Side-chain choices for a minibinder against a transposase

A glutamate stands out in this site on a transposase from Alphaproteobacteria: it carries a negative charge on a helix otherwise rich in phenylalanine and alanine. Nearby strands and loops complete the surface.

The target sequence, which may be one domain of the protein: MNGVVWRGKVNWWCRIWPVRIVVATRPVDFRKGHDGLAALVQNELRKEPFTGAVFVFRSKRADRLKLLYWDGTGLVMTYKRLEETTFTWPAIRDGLMSLNHAQFEALFAGLDWRKVKALSARPPAAAE

The starting design, a 63-residue minibinder with two helices: SMSLREFLRSNRLAFIIRLRILRAQIRASKPSPEERRRLVREFLRDKRESFKLFKKVYLKENQ

Folding the sequences together gives this model.
Amino acid sequence: MNGVVWRGKVNWWCRIWPVRIVVATRPVDFRKGHDGLAALVQNELRKEPFTGAVFVFRSKRADRLKLLYWDGTGLVMTYKRLEETTFTWPAIRDGLMSLNHAQFEALFAGLDWRKVKALSARPPAAAE
Amino acid sequence: SMSLREFLRSNRLAFIIRLRILRAQIRASKPSPEERRRLVREFLRDKRESFKLFKKVYLKENQ
């Protein structure tokens, strides 16, 4: 009975906006390919890899980064290696952390994304 | 500190990734024309705001 009905996987649970960027805080084995990383998202992170969220992973040495996201027709994996430095990675223990667009650009550039003030969508009213 | 040229190269790839994702969201959620305009407007605003913040925080040698 607990069938997961995610074959319609890209419907209303696709983010209307903003696109979620989700960083896995623990290193992963970069020998994993598209399917291995998607399985990690489902089984270890307990998230749906086909929602259009961008999942971000680091290597053990933090000199390498991989992205995984569903673009509507396929899984896309992007790989980046810094030549002389390492990526600045979140230290929290929840396994995942969301970044906004500006933070992601800083992270991807190898900069200290923590210096960027959070950009917020203005929820009109958390009714209070 | 990072030069403007290095930033633009890195930012271009991040922008392309974000643009692909926006296109996928529109294809999957099939928003009304008004919702689509809102999504695009907010995407461009986020891009503009993040560029301003990047210049302010990281490009300190603006001569």

All structures here, and all verdicts on whether a mutation helps, harms or maintains binding, come from computation rather than measurement. Each step mutates the working design, meaning the best so far, and is compared with it.

1. Q: What does Ile17Tyr do in the binder's first helix? A: The variant is expected to be a weaker binder. Ile17 rests against Leu67 and Tyr69 on a target strand, whereas the tyrosine variant cannot be placed reliably on the target. A large ring with a polar tip may fit poorly there. Ile17 stays.

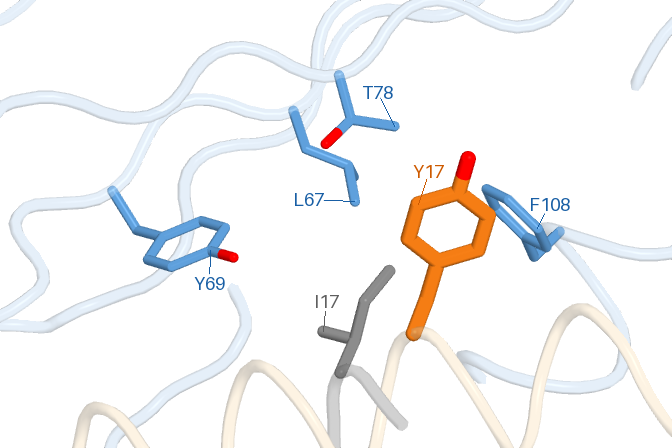
Ile17Tyr is shown with the old side chain in gray, the new one in orange, and target Leu67, Tyr69, Thr78 and Phe108 in blue. Only one of the repeated predictions is pictured each time, with dashes for its possible hydrogen bonds; the discussion ignores those that don't recur across predictions.

2. Q: How does Asn11Ser, earlier in that helix, fare? A: The modelled interface improves. Asn11 hydrogen-bonds to target Glu105, while the shorter serine only grazes it, and binder Glu42 loses its contact with target Trp17. These losses do not explain the gain. Ser11 enters the working design.

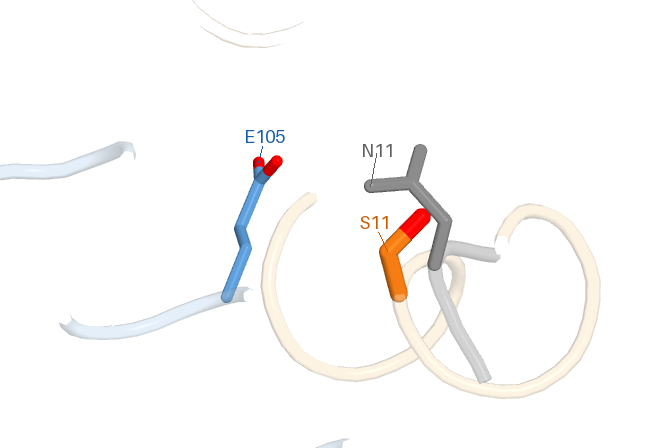
Asn11Ser appears beside target Glu105.

3. Q: What follows from Ala14Leu + Lys47Ile, one mutation in each helix? A: The modelled interface deteriorates sharply. Ala14 lies against target Phe104 and Lys47 forms a salt bridge with target Glu105, but the variant has no dependable binding arrangement. Crowding by leucine, loss of the charge pair, or both could be responsible. Neither mutation is kept.

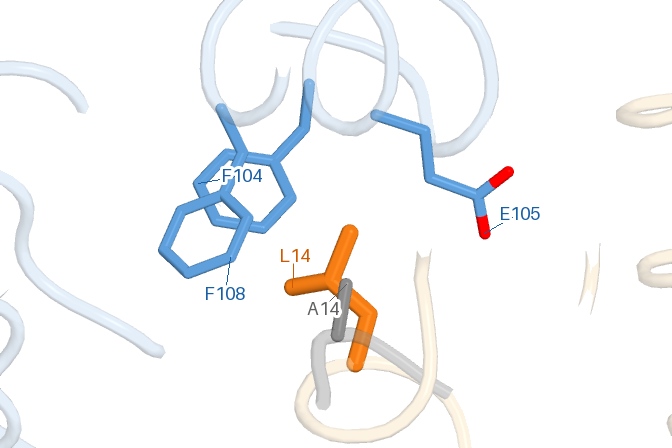
Ala14Leu is drawn with target Phe104, Glu105 and Phe108.

4. Q: What happens with Tyr58Arg, late in the second helix? A: A much weaker binder is expected. Tyr58 nestles among target Ala106, Leu111, Lys115 and Val116 and hydrogen-bonds to the backbone of target Asp112. With arginine, the binder's placement becomes uncertain. A flexible, charged chain is probably a poor substitute for a ring on this largely nonpolar patch, and Tyr58 remains.

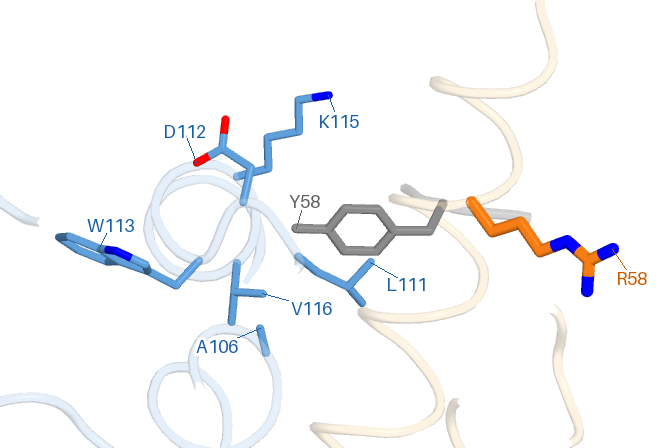
Tyr58Arg is shown among target Ala106, Leu111, Asp112, Lys115 and Val116.

5. Q: What is the effect of Ala14Thr in the first helix? A: The modelled interface improves greatly. Threonine keeps alanine's contact with target Phe104, reaches target Phe108 and hydrogen-bonds to target Glu105. Its compact pairing of a methyl and a hydroxyl seems to suit this mixed surface. The gain comes even though binder Phe7 leaves target Leu111 and binder Arg18 loses a salt bridge to target Glu105. Thr14 is carried forward.

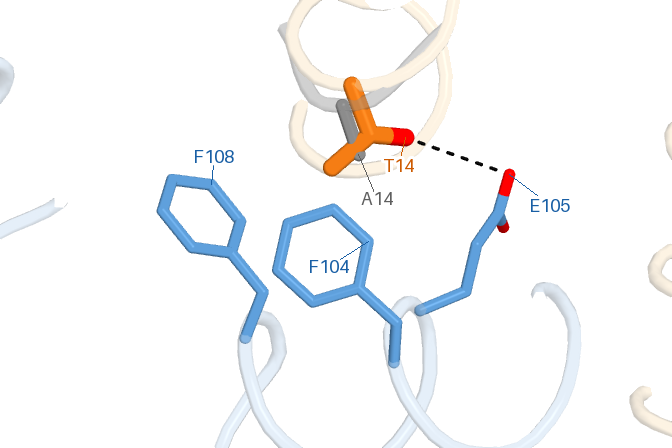
Ala14Thr appears with target Phe104, Glu105 and Phe108.

6. Q: How does Ile17Val compare with the working design? A: Predicted binding is about the same. Both side chains lean on target Tyr69. Valine is a carbon smaller but still branched and nonpolar, which apparently suffices. The working design retains Ile17.

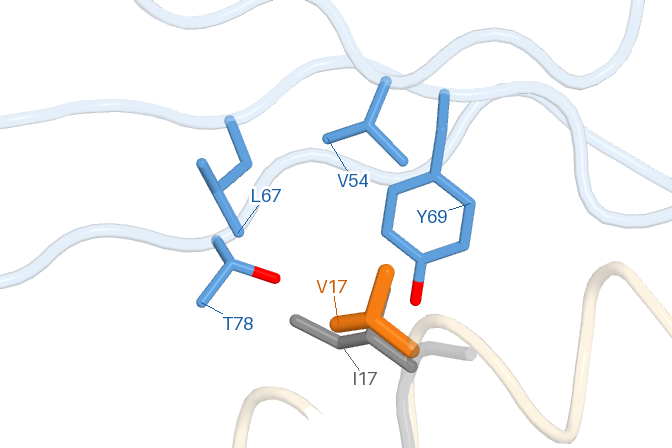
Ile17Val is drawn with target Val54, Leu67, Tyr69 and Thr78.

7. Q: What does Thr14Tyr do? A: This variant is expected to be a far weaker binder. Threonine touches target Phe104 and Phe108 and bonds to target Glu105, while tyrosine yields no trustworthy complex. The likely reason is too little room for a ring between the binder and target helices. Thr14 stays.

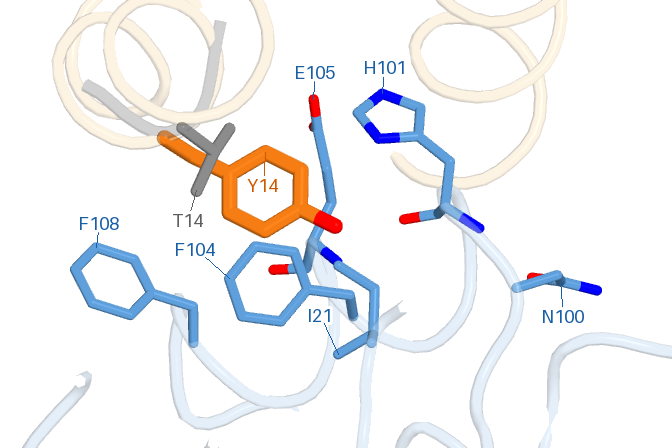
Thr14Tyr is laid onto the earlier design's pose, near target His101, Phe104, Glu105 and Phe108.

8. Q: What comes of Leu13Arg + Ile21Leu, both in the first helix? A: The result is expected to be a stronger binder. Arg13 preserves leucine's contact with target Phe108 and adds a hydrogen bond to the backbone of target Tyr79, as a long chain with a polar tip can. Leu21 meets target Val19 and Tyr69, as isoleucine does, but gives up target Gly52. Neither mutation can be credited alone, and both are kept.

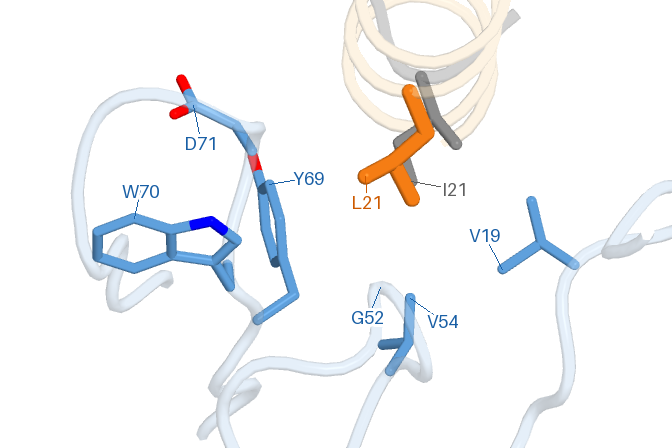
Ile21Leu is shown with target Val19, Gly52, Val54 and Tyr69.

9. Q: How does the design respond to Phe54Val in the second helix? A: The modelled interface improves. The phenylalanine contacts target Leu111, whereas valine settles against Ala102, Glu105 and Ala106 on the target helix. Elsewhere, binder Phe7 regains target Leu111, binder Ser10 hydrogen-bonds to the backbone of target Ala109, and binder Asp46 bonds to target His101. Binder Thr14 loses its bond to target Glu105, and binder Leu22 and Phe43 part from target Trp17. The smaller side chain may let the helices seat together better. Val54 joins the working design.

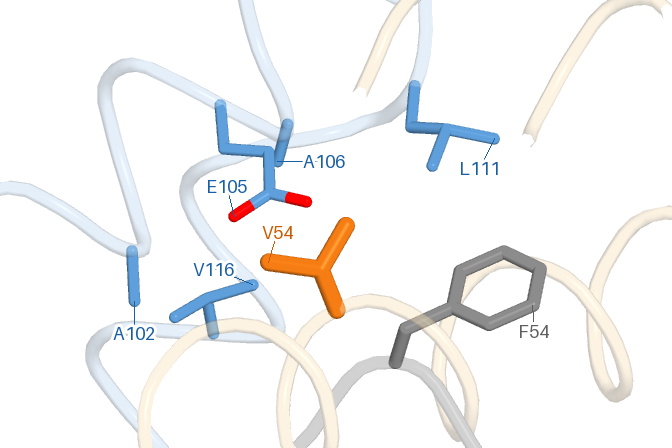
Phe54Val appears with target Ala102, Glu105, Ala106, Leu111 and Val116.

10. Q: What is the effect of Ile17Pro? A: The modelled interface deteriorates. Proline still touches target Tyr69, and binder Thr14 and Leu21 gain contacts with target Glu105 and Gly52, respectively, but binder Lys47 loses its salt bridge to target Glu105. Proline lacks the backbone hydrogen that a helix uses for bonding, so it may distort the first helix. Ile17 is retained.

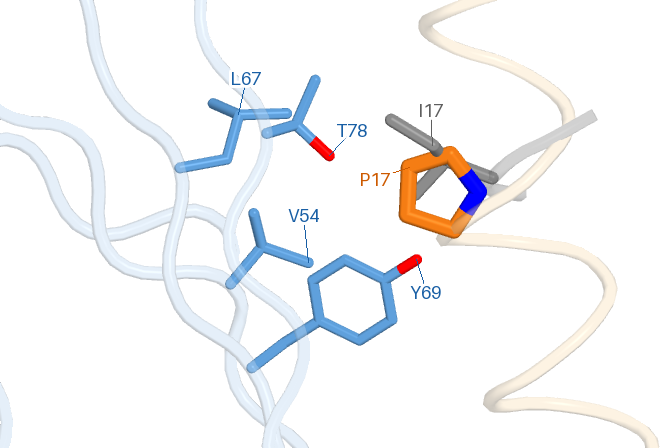
Ile17Pro is drawn beside target Val54, Leu67, Tyr69 and Thr78.

11. Q: What happens with Arg20Gly + Ala24Trp, a turn apart in the first helix? A: Expected binding is essentially unchanged. Glycine forfeits arginine's hydrogen bond to target Tyr69 and its packing and salt bridge with target Asp71. Where Ala24 only skims target Asp71 and Gly72, tryptophan covers them along with target Thr51, Gly52 and Trp70. A gain may offset a loss, though the pair cannot establish that. Neither is adopted.

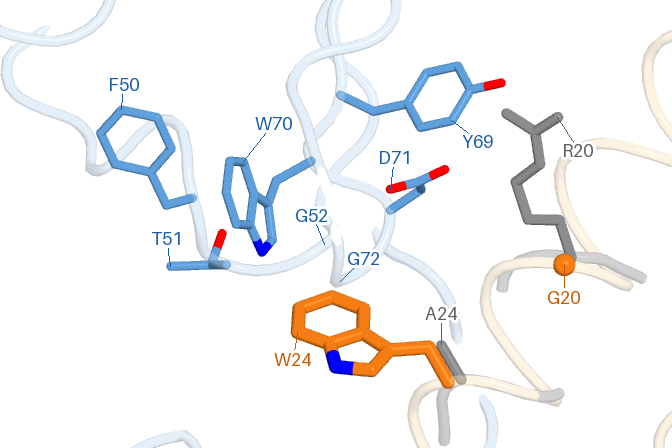
Arg20Gly + Ala24Trp is shown with target Thr51, Gly52, Tyr69, Trp70, Asp71 and Gly72.

12. Q: How does Glu61Ile, at the end of the second helix, fare? A: The modelled interface holds about level. Glu61 contacts target Leu111, bonds to the backbone of target Asp112 and forms a salt bridge with target Lys115, but also sits near that aspartate's negative charge. Isoleucine merely brushes target Leu111, which binder Tyr58 no longer touches. Relief from repulsion may balance the lost contacts. Glu61 stays.

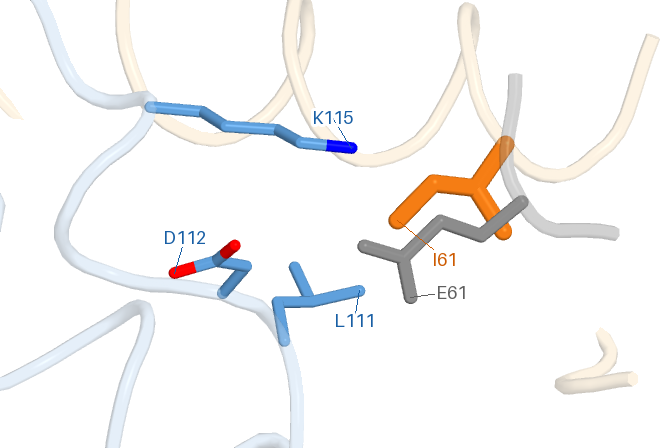
Glu61Ile appears beside target Leu111, Asp112 and Lys115.

13. Q: What does Arg13Ile do in the first helix? A: The variant is expected to bind about equally well. Isoleucine keeps the contact with target Phe108 and loses the hydrogen bond to the backbone of target Tyr79. That bond therefore seems dispensable, a caution against crediting it for step 8. Arg13 remains.

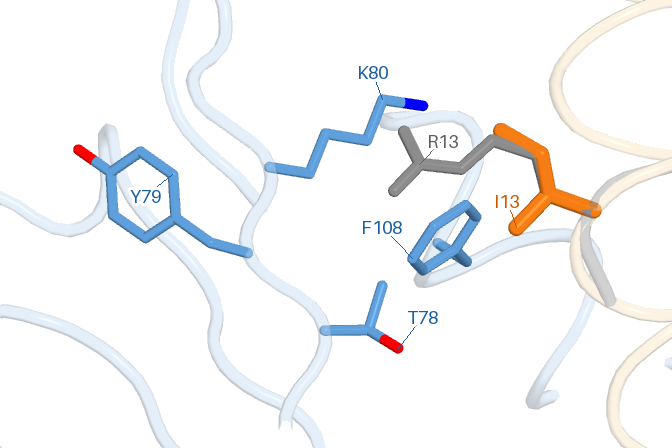
Arg13Ile is drawn with target Thr78, Tyr79, Lys80 and Phe108.

14. Q: What follows from Arg18Met, midway along the first helix? A: Predicted binding hardly changes. Arginine touches and hydrogen-bonds to target His101, while methionine drops the bond and lies against target Trp17, Val19, His101 and Phe104. Binder Thr14, Leu22 and Ala24 gain packing, but binder Ser10 and Ser11 lose hydrogen bonds and binder Arg20 loses packing on target Asp71. The exchange appears roughly even, and Arg18 is kept.

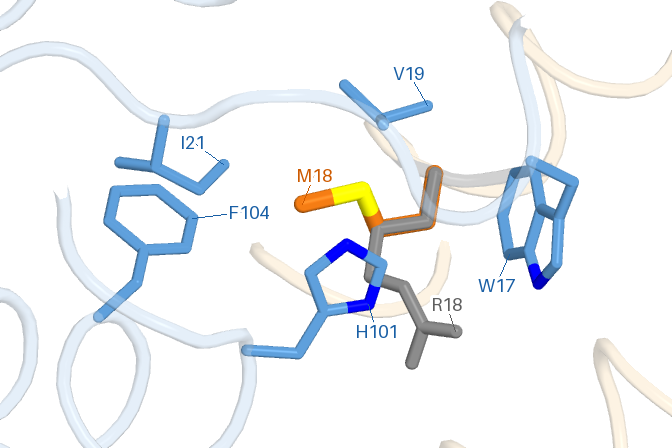
Arg18Met is shown among target Trp17, Val19, His101 and Phe104.

15. Q: How does Arg27His, near the end of the first helix, compare? A: The modelled interface is much the same. Arginine scarcely reaches target Asp71, and histidine makes no lasting contact, so there is probably little at stake here. The working design keeps Arg27.

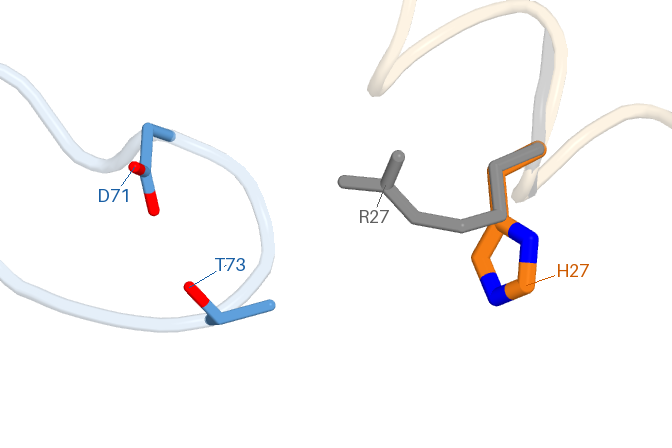
Arg27His appears with target Asp71 and Thr73.

16. Q: What comes of Ile17Asn? A: A weaker binder is expected. Asparagine keeps the contact with target Tyr69 and adds a hydrogen bond to it. Binder Thr14, Ala24 and Lys47 gain packing, while binder Ser11 loses its bond to target Glu105. The new bond probably does not repay the cost of taking an amide out of water into nonpolar surroundings. Ile17 stays.

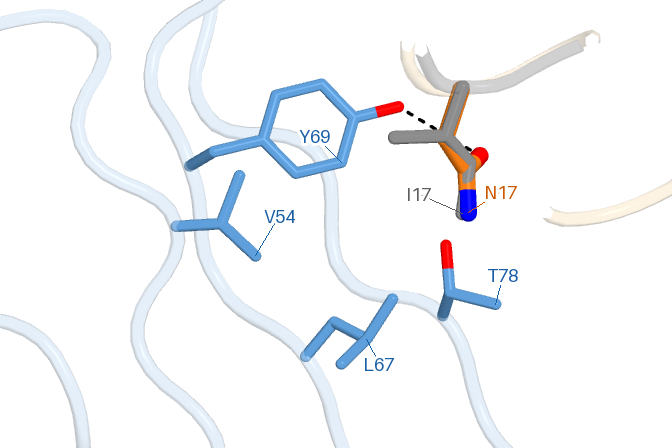
Ile17Asn is drawn with target Val54, Leu67, Tyr69 and Thr78.

The best design of the series is the one from step 9. It carries Asn11Ser + Leu13Arg + Ala14Thr + Ile21Leu + Phe54Val, has a confidently predicted interface, and is expected to be a far stronger binder than the start.

Its sequence: SMSLREFLRSSRRTFIIRLRLLRAQIRASKPSPEERRRLVREFLRDKRESFKLVKKVYLKENQ

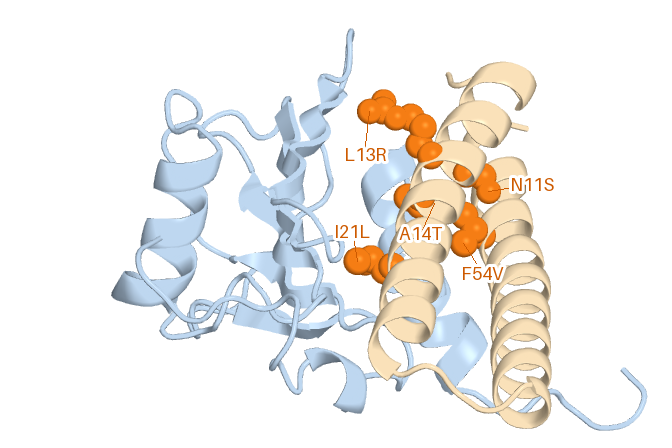
The whole final complex shows the target in pale blue, the binder in pale orange, and side chains that differ from the start as orange spheres.

On the binder's first helix, the predictions favor a compact residue at position 14, facing target Phe104 and Phe108, with threonine the best of those tried. Position 17 suits a branched nonpolar side chain, isoleucine or valine, against target Tyr69. Serine is preferred to asparagine at 11, and in the final complex it hydrogen-bonds to target Glu105. Arg13 and Leu21 are favored as a pair, although isoleucine serves about as well at 13.

On the second helix, the predictions favor valine over phenylalanine at 54, against the target helix, and tyrosine over arginine at 58, beside target Leu111. Binder Lys47 supplies a positive partner for target Glu105, though its contribution is not isolated. Binder positions 18, 27 and 61 tolerate the replacements tried, as do 20 and 24 when changed together.

The predicted choices to avoid on the binder are tyrosine at 14, tyrosine, proline or asparagine at 17, arginine at 58, and leucine at 14 combined with isoleucine at 47. Overall, the models seem to reward side chains sized to fit the target's nonpolar surfaces more consistently than they reward extra hydrogen bonds.